Researcher: What surface does this nanobody cover on its target, a Roadblock/LAMTOR2 domain-containing protein from Deinococcus?

Modeller: Mainly one face of a helix, with both hydrophobic and acidic side chains, plus parts of a neighbouring helix and a strand and loop region. The structures here are computed, and every verdict on binding comes from scoring those models rather than from measurement.

Researcher: The target sequence is: MQQIKGDRITSESQNYVSFDTGGLPLGIQKTLDAESVIISYDLRDYEGLYDQHREQILDLINSVALRHRQICFLIDRERLLICNKFYVSPETDALNLFTAQLQAIHDALLDYLTTVQEAPETAWLREARAAYLRQQPRPQA

The starting nanobody is: EVQLVESGGGLVQTGDSLRLSCAASGSIDSLALWAWFRQAPGKQRELVARVFASGSAIYADFAKVRFTISRDTAKQTVYLQMSSLRPEDTAVYYCAVADIVNRYWGQGTQVTVSS

Backbone model:
Amino acid sequence: MQQIKGDRITSESQNYVSFDTGGLPLGIQKTLDAESVIISYDLRDYEGLYDQHREQILDLINSVALRHRQICFLIDRERLLICNKFYVSPETDALNLFTAQLQAIHDALLDYLTTVQEAPETAWLREARAAYLRQQPRPQA
Amino acid sequence: EVQLVESGGGLVQTGDSLRLSCAASGSIDSLALWAWFRQAPGKQRELVARVFASGSAIYADFAKVRFTISRDTAKQTVYLQMSSLRPEDTAVYYCAVADIVNRYWGQGTQVTVSS
């Protein structure tokens, strides 16, 4: 079986491929036993921020998630996982289904990114990130 | 090189309608998000509406009833239909496009609503 290679592929195994999509890791995983596919973005958006800003972070994530109800937004402290899972059967037009699911998660990701980067109501997050990064020691050479 | 050019702005009276258009020169990712923002004098720029590649749209609260965003992907154009205009809608309206990496902004078009 030939594998597709390109500038954006960052990891590959028999059932998993990851890509660099504009500096963000996109993962695509096929499960072995259920013939399902998981498309995911795994973001470390809240490093050092979760404990002090828990309520605001959860409110922010929920507000975006309500606009994309077919997409899972899961937060584990400093990590945000944006993902969906869907099943493929022999009767399924797999290309059309995969394309639709990729478009849906891409819409959710762009909504999230533009909200946290540009919306006035999320300015507190940009300020908190800047403050946290200024406090971090530089790595040793 | 991508440039966004807004059109359709102008001076109108309270209660009037306007349709804004924004077209891209150069190639835009077909999955990109298109949006309208506005900025009144002395105020921060605010979202009016955005439309995703799927065709779904998000509106600011002030826009939900009176404004409609739409896009024509083949023409690389976004529209904002504005109805029942009020003096507080007076602002420079900006077209914006975003993909994962790139952000593009238009020069803006002035909309002025007289009482």
């Amino acid at each position: 079986m030939q594998q597709i290679k390109g500038d954006r592929i960052t990891s590959e195994s028999q059932n998993y491929v990851s890509f660099d999509t504009g500096g963000l890791p996109l993962g695509i995983q096929k499960t072995l036993d259920a013939e399902s596919v998981i498309i995911s973005y795994d973001l470390r958006d809240y490093e050092g921020l979760y404990d002090q800003h828990r309520e605001q972070i959860l409110d922010l994530i929920n507000s975006v998630a309500l606009r994309h109800r077919q997409i899972c937004f899961l937060i584990d402290r400093e990590r945000l996982l944006i993902c969906n899972k869907f099943y493929v059967s022999p009767e399924t037009d797999a290309l059309n289904l995969f394309t639709a699911q990729l478009q849906a998660i891409h819409d959710a990701l762009l909504d999230y990114l533009t909200t946290v980067q540009e919306a006035p109501e999320t300015a507190w997050l940009r300020e908190a990130r800047a403050a946290y990064l200024r406090q971090q020691p530089r790595p040793q050479a | 090189e991508v440039q966004l050019v807004e059109s359709g702005g102008g001076l109108v009276q309270t209660g009037d309608s306007l349709r804004l258009s924004c077209a891209a020169s150069g190639s835009i990712d077909s999955l990109a998000l298109w949006a309208w923002f506005r900025q009144a004098p002395g105020k921060q720029r605010e979202l009016v509406a955005r439309v995703f590649a799927s065709g779904s749209a998000i509106y600011a609260d002030f826009a939900k009833v009176r404004f409609t965003i739409s896009r024509d992907t083949a023409k690389q154009t976004v529209y904002l239909q504005m109805s029942s205009l009020r003096p507080e809608d007076t602002a420079v309206y900006y077209c914006a496009v975003a993909d994962i990496v790139n952000r593009y902004w238009g020069q803006g078009t002035q909309v002025t609503v007289s009482s």

Numbering runs sequentially along each chain, with no antibody scheme. Replacements are always in the binder, and each step is compared with the template, the best design so far. What happens with I58L, where the CDR2 isoleucine rests against target R67?

Modeller: Predicted binding is essentially unchanged, so the template stays. Leucine also rests on R67, which seems to accept either isomer.

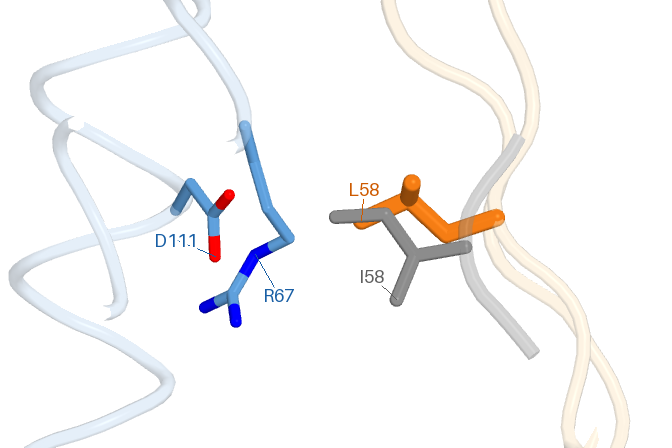
I58L beside target R67 and D111, with the old side chain gray, the new one orange and target residues blue. Throughout, dashed lines are the polar contacts of just the one model drawn; only those that persist from model to model count as bonds in the text.

Researcher: Next come L31F and D99T together. L31 in CDR1 lies against target Q103 and H106, while D99 in CDR3 only grazes target L110.

Modeller: The modelled interaction gets stronger, and both enter the template. F31 keeps the leucine's contacts and adds target L102, while T99 still only grazes L110. The ring plausibly covers more of the helix, but this step cannot divide the credit.

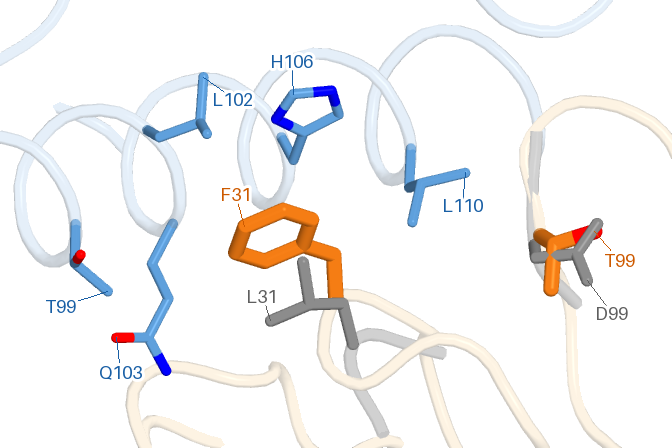
L31F and D99T, with the target's own T99, L102, Q103, H106 and L110.

Researcher: What about A53G? This CDR2 alanine touches target Q103, and its backbone hydrogen-bonds to target D107.

Modeller: It is predicted to boost binding and is carried forward. G53 makes only faint contact with those two residues, so the contacts don't explain the gain. Glycine's flexibility may help the loop settle.

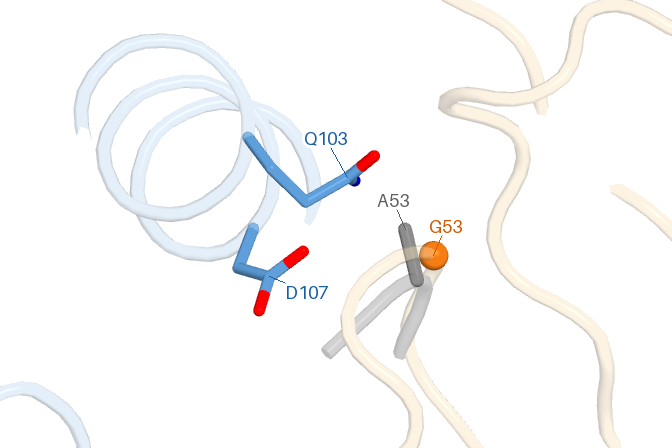
A53G near target Q103 and D107.

Researcher: And F31L, restoring leucine where the ring meets target L102, Q103 and H106?

Modeller: This is a much poorer predicted binder, so F31 stays. Leucine misses L102, and binder S54 loses its backbone hydrogen bond to target D107, although binder R50 gains one to target T114. This isolates the value of phenylalanine in this template, probably through its greater reach.

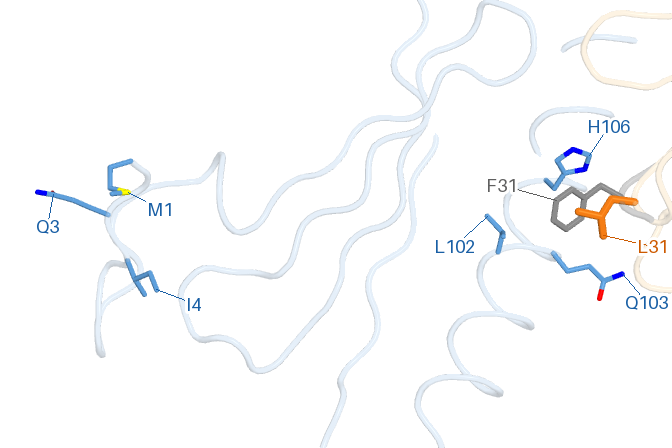
F31L with target M1, Q3, I4, L102, Q103 and H106.

Researcher: Now S54E with R103L. S54 in CDR2 touches target Q103 and hydrogen-bonds to target D107 through backbone and side chain. R103 in CDR3 has a hydrogen bond to target Q117 and a salt bridge to target E118.

Modeller: Predicted binding is greatly reduced, and neither is kept. No reliable pose emerges. Glutamate could repel D107, and leucine cannot form arginine's polar bonds, so either might be responsible.

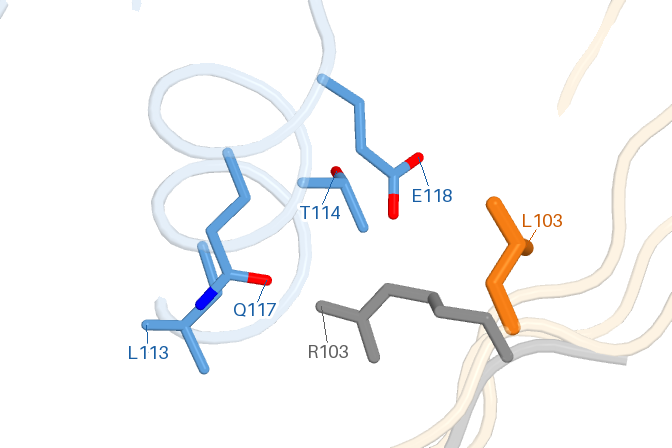
R103L, laid onto the earlier design's pose, with target L113, T114, Q117 and E118.

Researcher: How does F52W fare? The CDR2 phenylalanine sits against target H68, D107 and D111.

Modeller: It is expected to reduce affinity sharply and is dropped. The model cannot place the binder with confidence. Perhaps the larger indole does not fit that space.

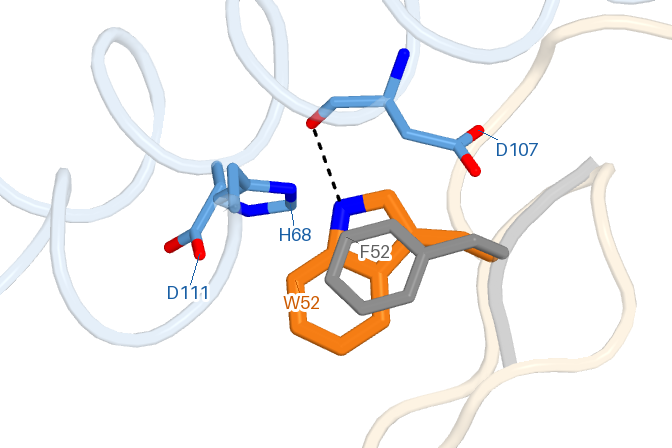
F52W with target H68, D107 and D111.

Researcher: Take L33I with S54N. L33 in CDR1 contacts target L110, and S54 has its hydrogen bonds to target D107.

Modeller: The modelled interaction gets far weaker, leaving the template as it is. Again the pose is uncertain. Isoleucine's branch near the backbone might crowd the site, or asparagine might disturb the bonding to D107; the pair hides which.

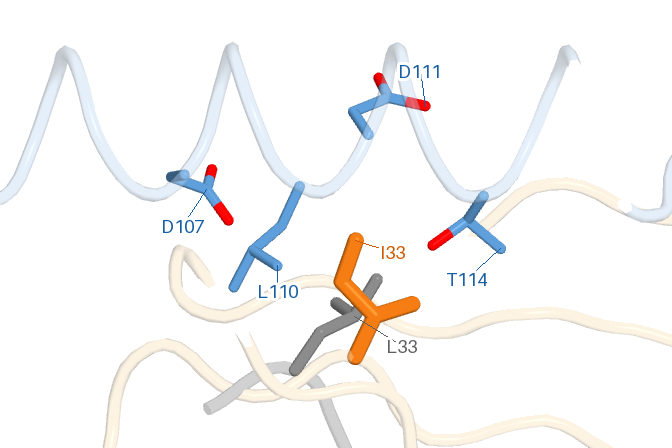
L33I with target D107, L110, D111 and T114.

Researcher: And L33A alone, at that same contact with target L110?

Modeller: Predicted binding is improved, and A33 joins the template. Alanine still reaches L110. Binder R50 swaps its salt bridge from target D111 to E118 and settles against target T114, while binder F52 leaves target H68. The smaller side chain may give room for this rearrangement.

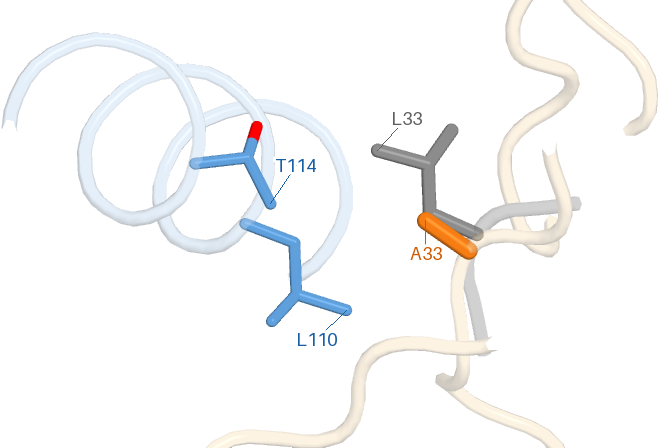
L33A with target L110 and T114.

Researcher: What does R103I do, given the arginine's bonds to target Q117 and E118?

Modeller: It is predicted to diminish binding, so arginine stays. Isoleucine loses both bonds and merely brushes E118. That end of the helix appears to favor a long, positively charged partner.

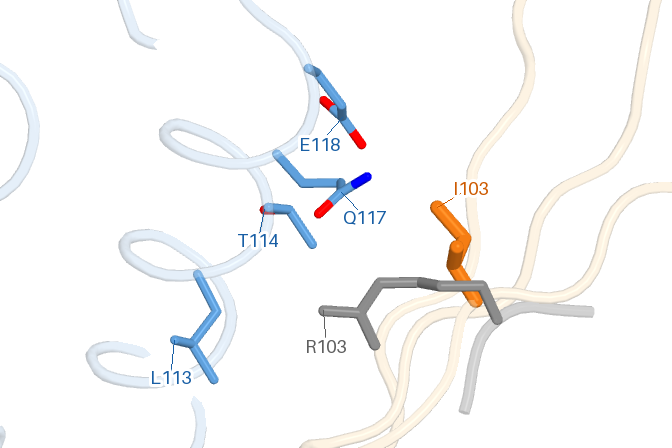
R103I with target L113, T114, Q117 and E118.

Researcher: Consider I58N with A98M. I58 now only skims target R67 and D111, and A98 in CDR3 skims target L110 and T114.

Modeller: The pair makes a poorer predicted binder and is set aside. Both new residues remain marginal contacts. Binder R50, however, leaves target T114 and E118 for D111, close to the positive charge of target R67, and binder F52 regains target H68. Undoing the earlier rearrangement may be the cost, though neither replacement can be singled out.

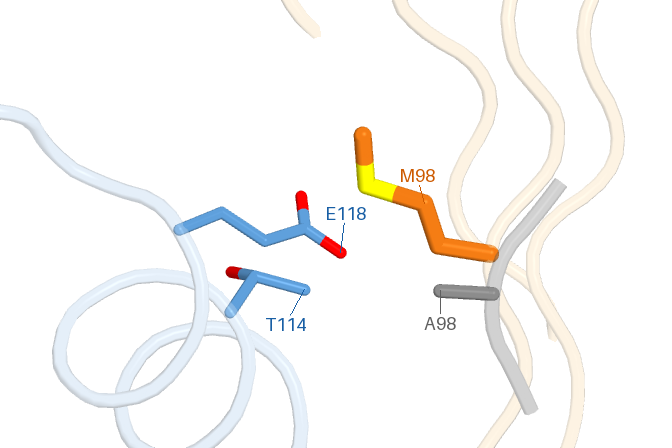
A98M with target T114 and E118.

Researcher: Then F52K with I58Y? F52 lies against target D107 and D111, and I58 lightly touches target R67 and D111.

Modeller: Together they are expected to reduce affinity greatly, and neither is adopted. There is no dependable pose to inspect. Lysine might seem suited to two aspartates, but it gives up the ring's flat packing surface; tyrosine's bulk could also be at fault.

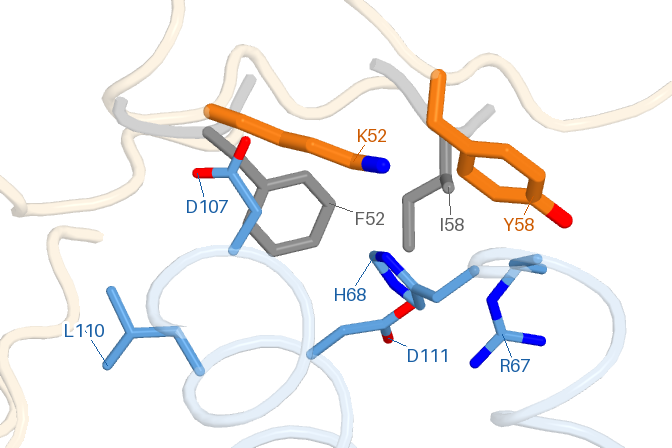
F52K and I58Y with target R67, H68, D107, L110 and D111.

Researcher: What of S56N, a CDR2 serine just brushing target D107?

Modeller: Predicted binding holds about level, and the template keeps serine. Asparagine's contact is equally faint, suggesting a peripheral position.

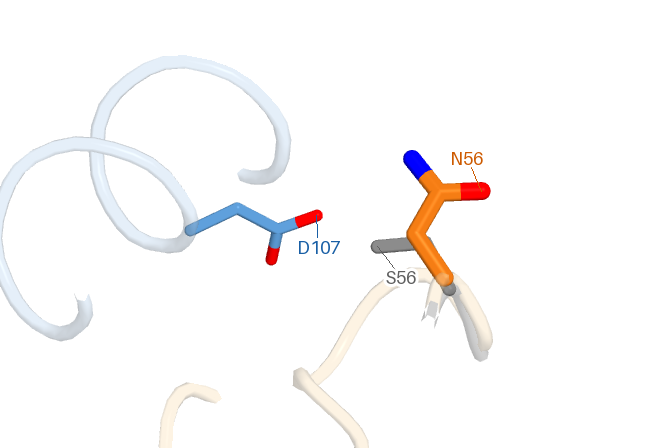
S56N near target D107.

Researcher: Now S54H with I100T. S54 hydrogen-bonds to target D107, and I100 in CDR3 nestles against target T21, G22, L24 and L109.

Modeller: Predicted binding drops steeply, so both are discarded. H54 preserves the hydrogen bonds and touches target Q103 and A104. T100 trades all of isoleucine's contacts for target H106, and binder A33 loses target L110. Leaving the hydrophobic patch uncovered is the likelier cause, though histidine is not cleared.

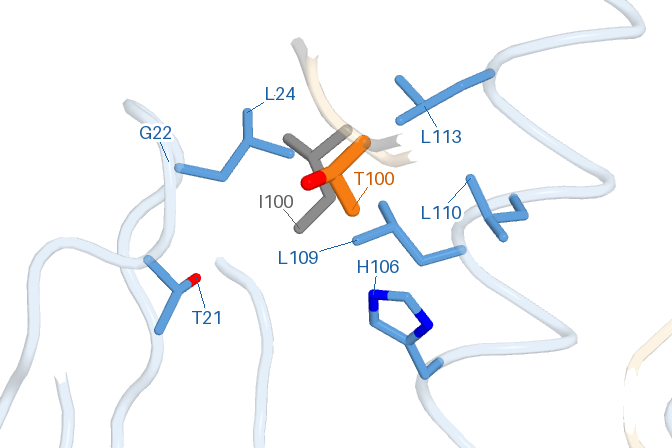
I100T with target T21, G22, L24, H106, L109, L110 and L113.

Researcher: And F31G with I100Y? F31 covers target L102, Q103 and H106, and I100 occupies that same patch.

Modeller: The modelled interaction becomes much weaker, and the template stands. G31 offers only a backbone hydrogen bond to H106. Y100 keeps target T21 and L109 but loses G22 and L24, and binder A33 again parts from target L110. Packing shrinks at both sites, so both may contribute.

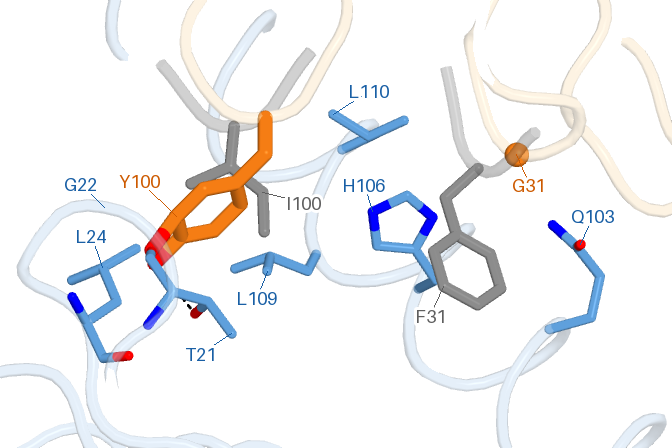
I100Y and F31G with target T21, G22, L24, Q103, H106, L109 and L110.

Researcher: How about S30N in CDR1, where serine grazes target Q103?

Modeller: There is no appreciable change in predicted binding, and serine stays. Asparagine also just grazes Q103, so this edge seems to contribute little.

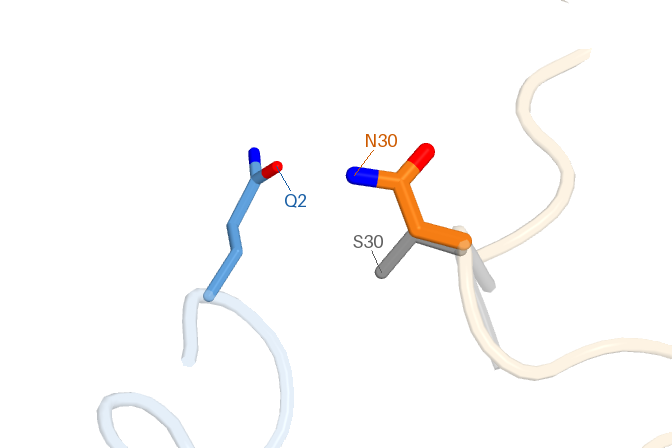
S30N with target Q2.

Researcher: And F52Y, adding a hydroxyl to the ring that sits against target D107 and D111?

Modeller: It is a poorer predicted binder and is not kept. Tyrosine retains both contacts and adds a hydrogen bond to D111, so the contacts alone don't explain the loss. Stripping water from the hydroxyl and carboxylate may cost more than the bond returns, or space may be tight, as tryptophan also suggests.

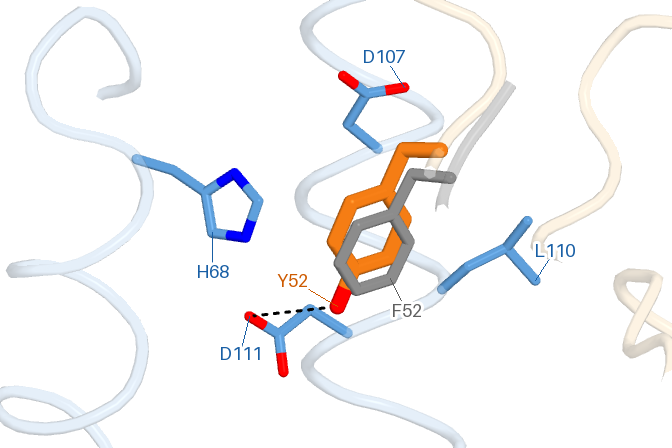
F52Y with target H68, D107, L110 and D111.

Researcher: Which design comes out best overall?

Modeller: The one carrying L31F, L33A, A53G and D99T. It is a far better predicted binder than the start, with a confidently modelled interface. Its sequence is: EVQLVESGGGLVQTGDSLRLSCAASGSIDSFAAWAWFRQAPGKQRELVARVFGSGSAIYADFAKVRFTISRDTAKQTVYLQMSSLRPEDTAVYYCAVATIVNRYWGQGTQVTVSS

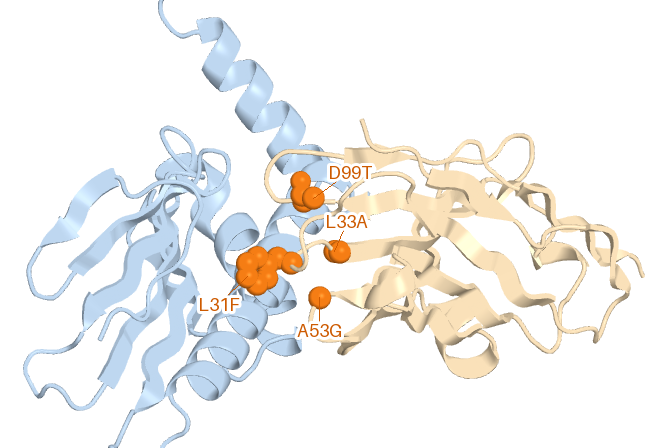
The whole final complex, with the target pale blue, the binder pale orange and side chains that differ from the start as orange spheres.

Researcher: So what does this target want from a binder?

Modeller: The predictions favor phenylalanine at binder position 31, across target L102, Q103 and H106, and a small alanine at 33, against target L110. In CDR2 they favor a plain phenyl ring at 52 on target D107 and D111, then G53 and S54, both hydrogen-bonded to D107 in the final model. In CDR3, hydrophobic I100 covers target T21, G22, L24 and L109, with binder V101 also on G22. Binder R50 and R103 both pair their positive charges with target E118.

The predictions argue against shrinking binder position 31, enlarging the ring at 52 or adding a hydroxyl to it, and removing the arginine at 103. Replacing S54 or I100 also looks risky, though the evidence comes only from paired replacements. Conservative swaps at 30, 56 and 58 make little predicted difference, and the separate contribution of binder T99 remains unknown.